Designing an antibody Fv against a bacterial RodZ domain-containing protein

This site posed a problem of mixed chemistry. Charged, polar and nonpolar groups lay close together across strands and loops, and a binder had to accommodate them all while repaying the cost of displacing water.

Target sequence: MDVRDATGKRLDSGIKKAGQVLDLEGKAPFRVRLGAPSAVKINIKGQPFDLSRYPASKPVTLKLPQ

Starting Fv: VH: QVQLVQSGAEVKKPGSSVKVSCKASGGSIRNDIISWVRQAPGQGLEWMGWIVPIFGTTNYAQKFQGRVIITADESSNTAYMELNSLKSEDTAVYYCAKDDDSSGPEGSPNWFILLDIWGQGTMVTVSS VL: DIVLTQTPLSLPVSLGDQASISCRSSQSLLDSFGDNSLHWYLQKPGQSPKLLIYKVSNRLSGVPDRFSGSGSGTDFTLKISRVEAEDLGVYFCSQEGEGFRLTFGAGTKLELK

Modelled complex:
């Protein structure tokens, strides 16, 4: 798991378990690397971000918002 | 499907400002990153900045910081670029451009800023 | 900001030639995810630029396989194995880095001898 905002600031402290919720605060856009999209739920400035369009069990690297 | 249509050519005097519009059709710009790129006659491409309309966040190239203002209006699906204190060297074609995210996640260049969809360009001529 | 230096600035060719265009960055483009954020565009006369290749070597759909990209870190190359008339124009490399601040190379004009 690696999550950064547009300034390069790393935001992903402490996420270690399936089902974790990320509340992304900082300067959009965000760069997000996940081991599996099904392992996390992402909120961007209070809005849920739908990961269902991504393969559930494959690593993914995303620019958010998309 | 998604198209970006820009406002028409403009002739400006030094010291004035210009505001170019970029209207999207075929999809909302809300979750996009809209970039502005200019090209002086016979010259290369020069990135000016971008906006993320859903959050209103912007990023500007250092050369234009303090002179450029990029905005977006979600209700009209339109982005704008305003360049102030115009000089003759600002004579250029101004483009808006965005990523085409209709490809989906497989093989998608989703985590880069790619300029796949371009407007037709707006010629701005600055002369006295 | 990151400077991209393209060489050559002008590349005269005959149709059927192999062409090679270099892009060198002032800083490594290898990001913390292990990817190089280096992309290639073609601008034909009188047209808006078109994206050809992203992330060094990935061709967009519809881009012929005679186009290939390679490189890592600071040195990148676009090759055209057999130049066709439709390939003529100006090629630009670009990057956005981890901060999403775009820069372009100055361009390489691919033109007939």
């Amino acid at each position: 798991m690696d999550v950064r905002d547009a300034t390069g600031k790393r935001l992903d402290s402490g996420i270690k378990k399936a089902g974790q919720v990320l509340d992304l605060e900082g300067k959009a856009p965000f760069r997000v690397r996940l081991g599996a999209p099904s392992a996390v739920k992402i909120n961007i400035k209070g809005q849920p971000f739908d990961l269902s369009r991504y393969p559930a069990s494959k690593p993914v690297t995303l620019k958010l918002p998309q | 499907q998604v198209q970006l249509v820009q406002s028409g050519a403009e002739v400006k005097k030094p010291g004035s400002s210009v505001k170019v519009s970029c209207k999207a059709s075929g999809g909302s710009i809300r979750n996009d990153i809209i970039s502005w790129v200019r090209q002086a006659p016979g010259q290369g491409l020069e990135w000016m900045g971008w906006i993320v309309p859903i959050f209103g966040t912007t990023n500007y190239a250092q050369k234009f910081q303090g002179r450029v203002i990029i905005t977006a209006d979600e209700s009209s699906n339109t982005a704008y670029m305003e360049l102030n204190s115009l000089k003759s060297e600002d004579t250029a074609v101004y483009y808006c451009a965005k990523d085409d995210d209709s490809s989906g996640p497989e093989g998608s260049p989703n985590w880069f800023i790619l300029l796949d969809i371009w407007g037709q360009g707006t010629m701005v001529t600055v002369s006295s | 900001d990151i400077v991209l230096t393209q060489t050559p600035l002008s590349l005269p060719v005959s149709l059927g030639d192999q062409a090679s265009i270099s892009c060198r960055s002032s800083q490594s483009l290898l990001d913390s995810f292990g990817d190089n954020s280096l992309h290639w565009y073609l601008q034909k006369p009188g047209q808006s630029p078109k994206l050809l290749i992203y992330k060094v070597s990935n061709r967009l759909s519809g881009v012929p396989d005679r186009f290939s990209g390679s490189g890592s870190g600071t040195d990148f190359t676009l090759k055209i194995s057999r130049v066709e008339a439709e390939d003529l124009g100006v090629y630009f490399c670009s990057q956005e880095g981890e901060g999403f601040r775009l820069t372009f190379g100055a361009g390489t004009k691919l033109e007939l001898k």

The structures and outcomes described here were computed, and none was measured in a laboratory. Residues marked VH or VL belong to the antibody's heavy or light variable domain, and unmarked residues belong to the target. Numbering runs sequentially along each chain.

Round 1. Proline went in place of VH Trp111 in CDR-H3, and tryptophan in place of VL Phe33 in CDR-L1. The starting Fv could not be placed reliably, so their original contacts were unknown. With these substitutions, predicted affinity climbed, and the pair became the running best. VH Pro111 packed against Arg31 and Thr61, its backbone hydrogen-bonding to Arg31. VL Trp33 hydrogen-bonded to Asp2 and lay against Asp2, Arg31, Arg33 and Thr61. A broad indole suits arginine-rich surfaces, and proline may have steadied its loop, but their contributions could not be separated.

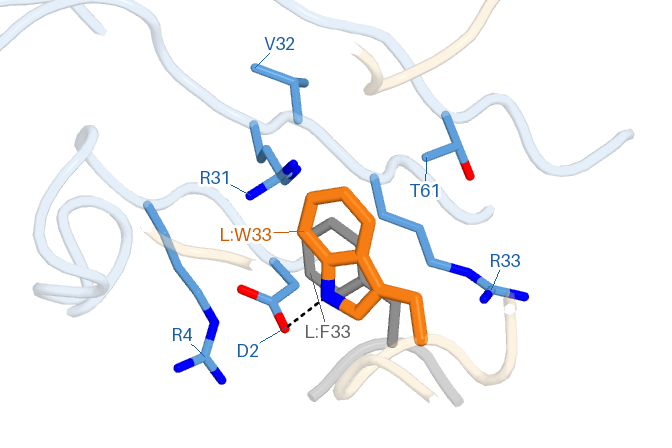
Tryptophan (orange) in place of VL Phe33 (gray), with target residues including Asp2, Arg31, Arg33 and Thr61 in blue. These views use one predicted model apiece and draw its polar contacts as dashes; the text goes by what most predictions agree on, which may be fewer bonds.

Round 2. Tyrosine went in place of VH Trp50, which had rested on Pro29, and glycine in place of VH Pro109, which had rested on Tyr54 and Val60. Computed affinity improved, and both were carried forward. VH Tyr50 still met Pro29, while VH Gly109 only grazed the target. VH Ser108 gained a backbone-to-backbone hydrogen bond with Thr61, so glycine may have let the loop settle along that strand, although the tyrosine could also have helped.

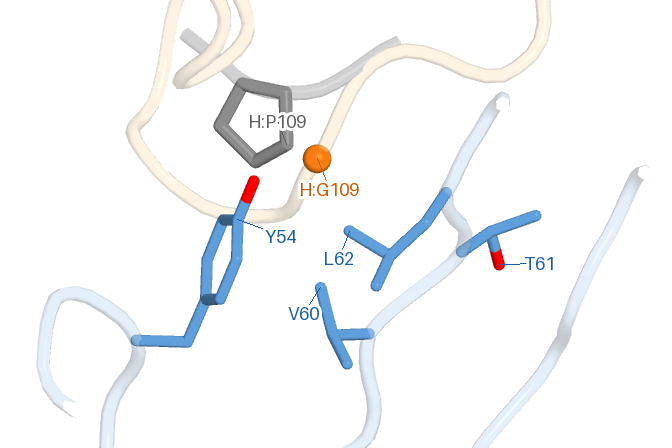
Glycine in place of VH Pro109, near Tyr54, Val60, Thr61 and Leu62.

Round 3. The changes were threonine in place of VH Pro111, which had touched Thr61, and phenylalanine in place of VL Glu98. Both old residues had hydrogen-bonded to Arg31 through their backbones. The modelled hold was looser, and the pair was dropped. Those bonds survived and the threonine also reached Leu62, but VL Glu96 lost its salt bridge to Arg31. Either a less rigid loop or less negative charge near the arginine could have been responsible.

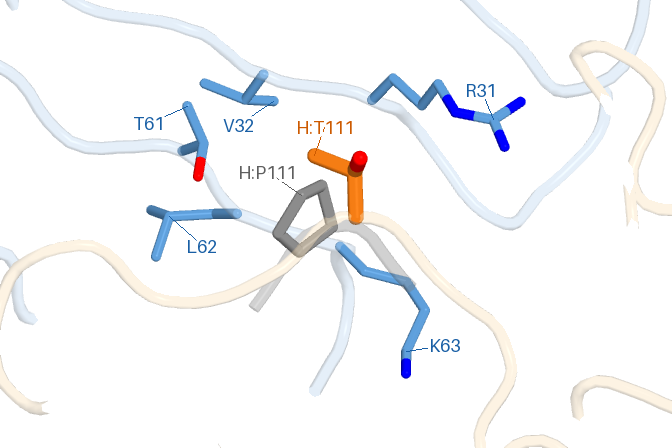
Threonine in place of VH Pro111, near Arg31, Thr61, Leu62 and Lys63.

Round 4. Glutamate went in place of VL Trp33, which had covered Asp2, Arg31, Arg33 and Thr61, and leucine in place of VL Phe100, which had covered Ala6, Pro29, Arg31 and Lys63. Predicted binding was down, and neither was kept. The glutamate formed a salt bridge with Arg33, the leucine retained only Pro29, and CDR-H3 lost backbone bonds to Arg31 and Thr61. An exposed ion pair apparently could not repay the combined loss of aromatic surface.

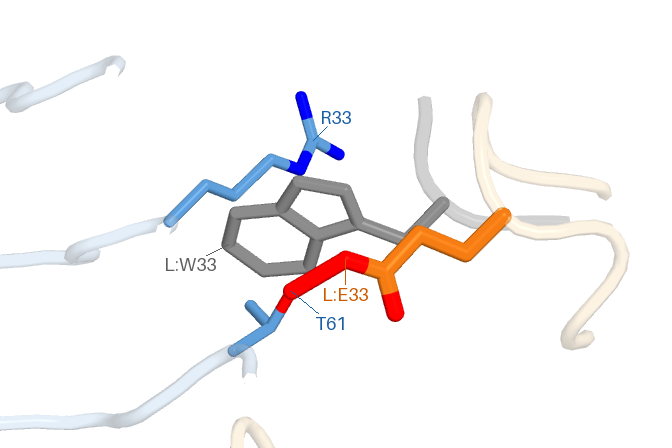
Glutamate in place of VL Trp33, near Arg33 and Thr61, with the old binder laid onto the new pose.

Round 5. Leucine went in place of VL Gly97, a CDR-L3 residue whose backbone had hydrogen-bonded to Arg31. Once this was done, the modelled interaction was severely undermined, and glycine stayed. The leucine found no stable contact. VL Glu98 gained a salt bridge to Arg31, but VL Glu96 lost its own, and the backbone bonds from VL Glu98 and VH Pro111 disappeared. Glycine probably allowed a loop shape that arranged these groups around the arginine.

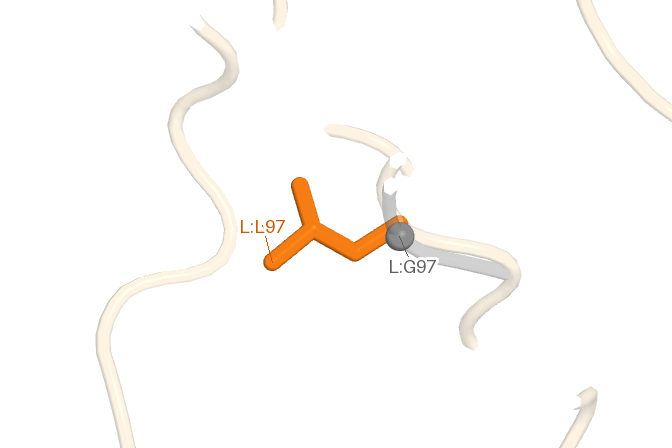
Leucine in place of VL Gly97, with no target residue near enough to draw.

Round 6. Serine went in place of VL Gly99, which had only brushed Ala6 and Arg31. Predicted affinity was essentially preserved, and the running best stood. The serine leaned on Thr7, suggesting that this position had room for a small side chain but little to gain from it.

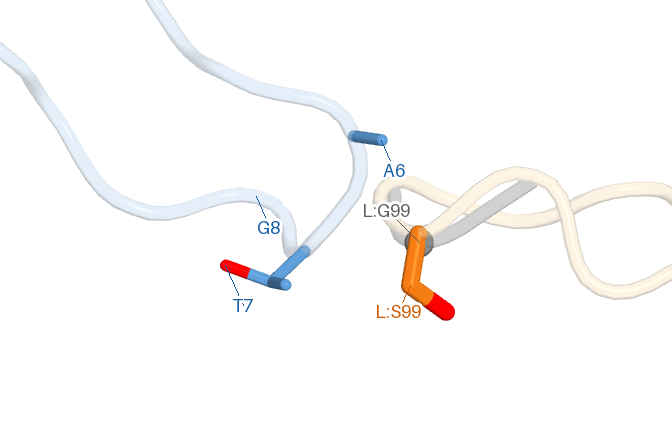
Serine in place of VL Gly99, near Ala6, Thr7 and Gly8.

Round 7. Histidine went in place of VH Gly109, which had skimmed Tyr54 and Val60 through Leu62, and tyrosine in place of VH Phe112, whose backbone had bonded to Lys63. Computed affinity was compromised, and the pair was set aside. The histidine packed on Tyr54 and Val60 and the tyrosine kept the Lys63 bond, but VH Ser108 and VH Asn110 lost their backbone pairing with Thr61. Like the earlier proline, a side chain at VH 109 may have held the loop off the strand, though neither was tested alone.

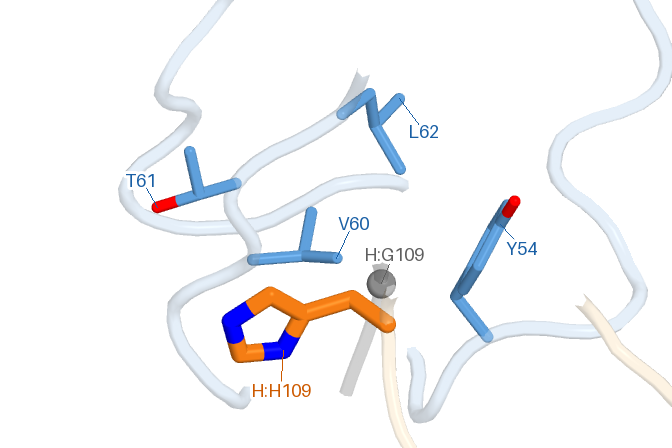
Histidine in place of VH Gly109, near Tyr54, Val60, Thr61 and Leu62.

Round 8. The change was aspartate in place of VH Thr57, a CDR-H2 residue in faint contact with Ala28. The predicted hold was tighter, and this became the running best. The aspartate packed against Lys27 and Ala28, hydrogen-bonded to the Ala28 backbone and formed a salt bridge with Lys45. Nearby, VH Arg30, VH Ile54 and VH Phe55 engaged Gln47, while a few contacts lapsed, including the hydrogen bond from VL Trp33 to Asp2. A short carboxylate probably suited this lysine-flanked spot by matching both its charge and an available backbone donor.

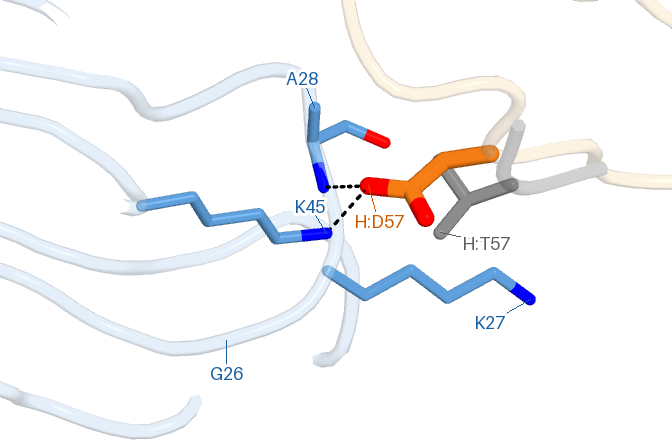
Aspartate in place of VH Thr57, near Gly26, Lys27, Ala28 and Lys45.

Round 9. Glycine went in place of VH Asn110, which had paired backbone to backbone with Thr61 and Lys63. Predicted binding was roughly flat, and asparagine stayed. The glycine made only glancing contact, and both the VH Ser108 bond to Thr61 and the VL Glu96 salt bridge were lost. The contacts did not explain why this cost so little, which cautioned against treating any of those bonds as essential.

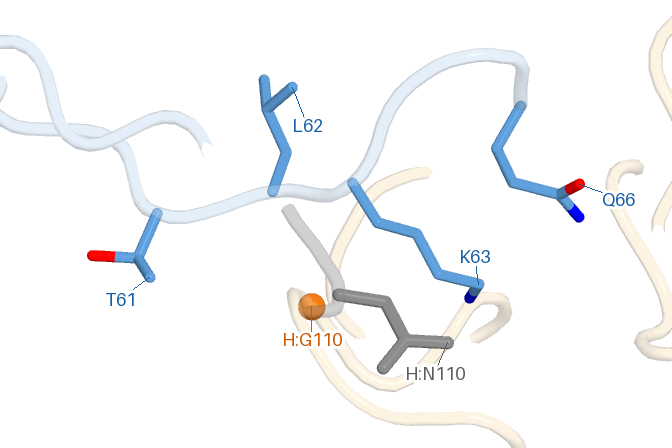
Glycine in place of VH Asn110, near Thr61, Leu62, Lys63 and Gln66.

Round 10. Leucine went in place of VH Phe55, which had nestled among Ala28, Ile44, Lys45, Gln47, Phe49 and Pro65. The modelled interaction was weakened, and phenylalanine was retained. Leucine reached only Ile44, Lys45 and Pro65, and VH Asn31 and VH Asp57 also lost some packing. The smaller side chain probably underfilled this largely nonpolar patch, a loss that hydrogen bonds gained by CDR-L1 did not offset.

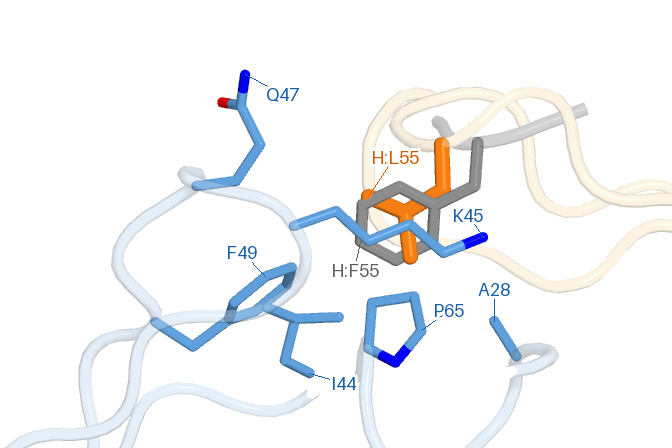
Leucine in place of VH Phe55, among Ala28, Ile44, Lys45, Gln47, Phe49 and Pro65.

Round 11. Leucine went in place of VH Ile54, which had packed against Gln47 and Pro65. Predicted affinity held about steady, leaving the running best unchanged. Leucine kept those contacts and added Phe49. The isomers offer similar nonpolar bulk, and their branching seemed to matter little here.

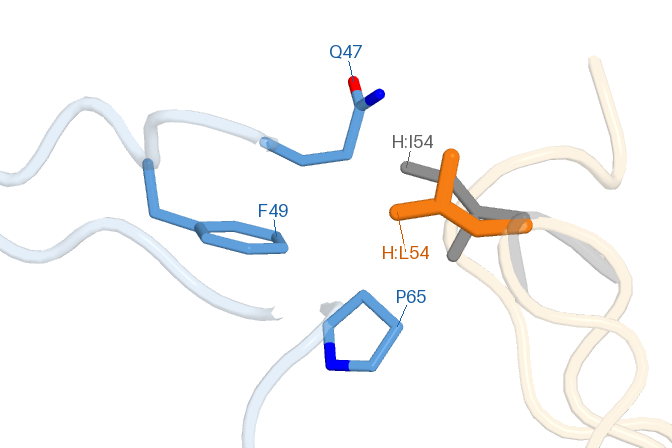
Leucine in place of VH Ile54, near Gln47, Phe49 and Pro65.

Round 12. Isoleucine went in place of VH Val52, which had sat against Ala28 and Pro65, and glycine again in place of VH Asn110, the backbone partner of Thr61 and Lys63. Computed affinity fell, and the pair was discarded. Isoleucine added contact with Pro29, but VH Asp57 lost its packing on Lys27, and the losses of round 9 recurred. Since the glycine alone had been about neutral, the isoleucine was the likelier cause, perhaps through crowding.

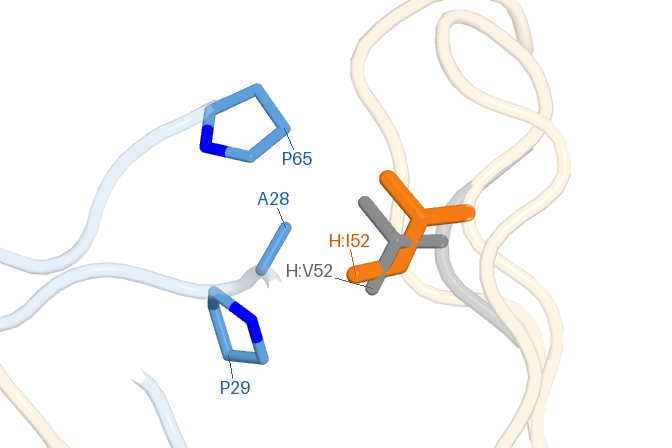
Isoleucine in place of VH Val52, near Ala28, Pro29 and Pro65.

Round 13. The change was proline in place of VH Phe112, whose backbone had hydrogen-bonded to Lys63. The modelled hold loosened, and phenylalanine stayed. That bond persisted, but VH Ser108 and VH Asn110 no longer paired with the target strand. Round 9 had tolerated similar losses, so the cause may have lain in how phenylalanine supported the loop's overall shape.

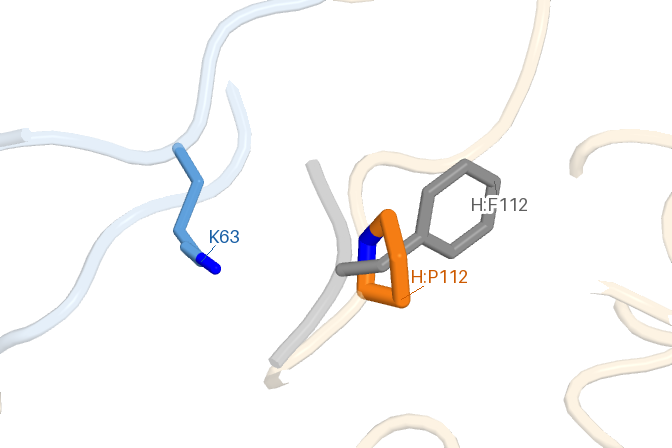
Proline in place of VH Phe112, near Lys63.

Round 14. Phenylalanine went in place of VH Val52, the neighbour of Ala28 and Pro65. Predicted binding was sharply down, and valine remained. The ring additionally touched Pro29, Leu64 and Gln66, but VH Asn31 lost Pro65, and VH Ile54 and VH Phe55 lost Gln47. Together with round 12, this suggested a tight space where added bulk displaced the surrounding loops.

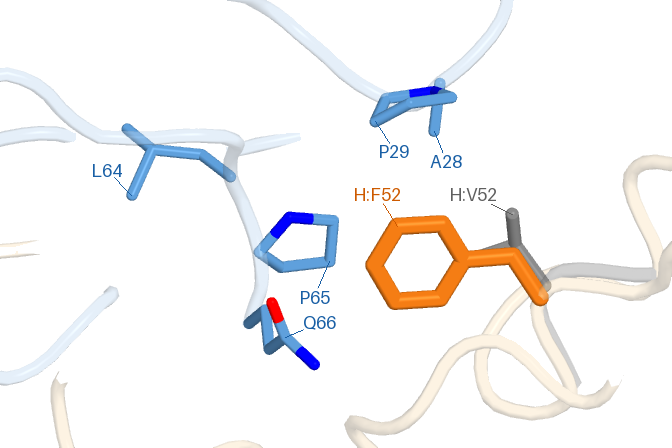
Phenylalanine in place of VH Val52, near Ala28, Pro29, Leu64, Pro65 and Gln66.

Round 15. Serine went in place of VH Asp100, and glycine in place of VH Ser108. The old residues had made backbone hydrogen bonds to Gln66 and Thr61, respectively. Afterwards the modelled interaction was much as in the running best, which was kept. Both bonds gave way to slight contacts, serine with Gln66 and glycine with Tyr54 and Leu62. The bonds may have been worth little more than bonds to water.

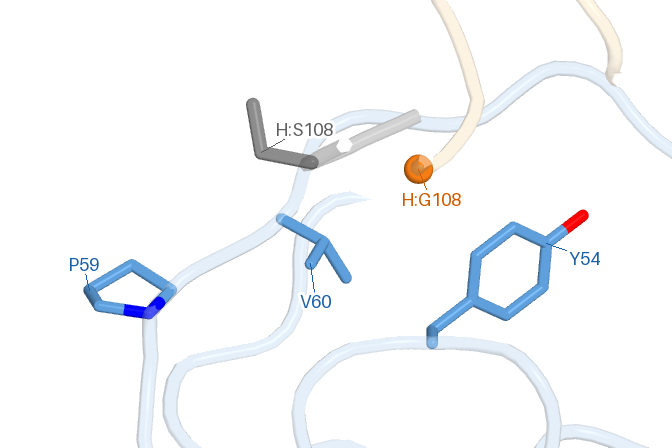
Glycine in place of VH Ser108, near Tyr54, Pro59 and Val60.

Round 16. Glutamate went in place of VH Ser108, and leucine in place of VH Phe112, whose backbones had bonded to Thr61 and Lys63, respectively. Predicted affinity slipped, and neither was adopted. Both bonds remained, but VH Asn110 lost its backbone pairing with Lys63, VH Phe55 its contact with Gln47, and VL Glu96 its salt bridge. Losing the phenylalanine may again have unsettled the loop, although the glutamate could have contributed.

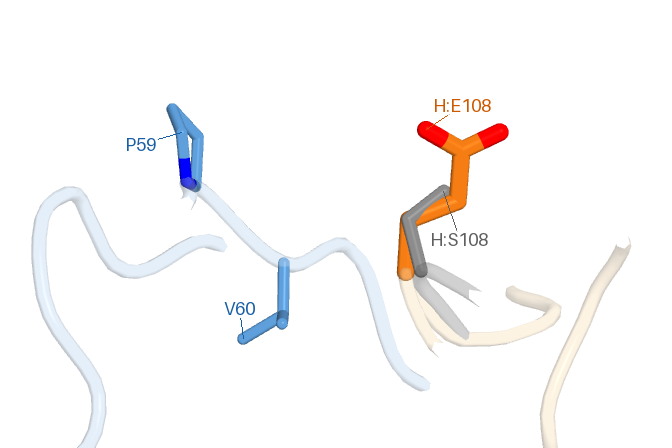
Glutamate in place of VH Ser108, near Pro59 and Val60.

The best design overall came from round 8 and carried VH Tyr50, VH Asp57, VH Gly109, VH Pro111 and VL Trp33. It was predicted to bind far better than the starting Fv, with moderate confidence in the modelled interface.

Final Fv: VH: QVQLVQSGAEVKKPGSSVKVSCKASGGSIRNDIISWVRQAPGQGLEWMGYIVPIFGDTNYAQKFQGRVIITADESSNTAYMELNSLKSEDTAVYYCAKDDDSSGPEGSGNPFILLDIWGQGTMVTVSS VL: DIVLTQTPLSLPVSLGDQASISCRSSQSLLDSWGDNSLHWYLQKPGQSPKLLIYKVSNRLSGVPDRFSGSGSGTDFTLKISRVEAEDLGVYFCSQEGEGFRLTFGAGTKLELK

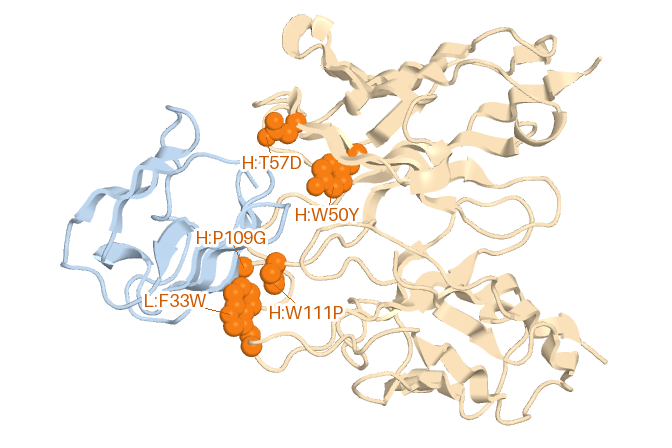
The whole final complex, with the target pale blue, the binder pale orange and side chains that differ from the start as orange spheres.

The predictions favored a binder that engaged three regions. Around Arg31, they favored aromatics at VL 33 and VL 100, glycine at VL 97 and proline at VH 111, with VL Glu96 and VL Glu98 close by. Along Thr61 to Lys63, they favored CDR-H3 backbone contact, with glycine at VH 109, phenylalanine at VH 112 and VH Asp99 meeting the lysine. Between Ala28, Lys45 and Pro65, they favored a compact valine at VH 52, phenylalanine at VH 55 and aspartate at VH 57.

The clearest evidence came from single substitutions at VH 52, 55, 57 and 112 and VL 97, while the other preferences rested on paired changes or modelled contacts. VH 54, 100, 108 and 110 and VL 99 tolerated some change. The predictions argued most strongly against bulk at VH 52 or VL 97, and also against shrinking the contacting aromatics or placing proline at VH 112.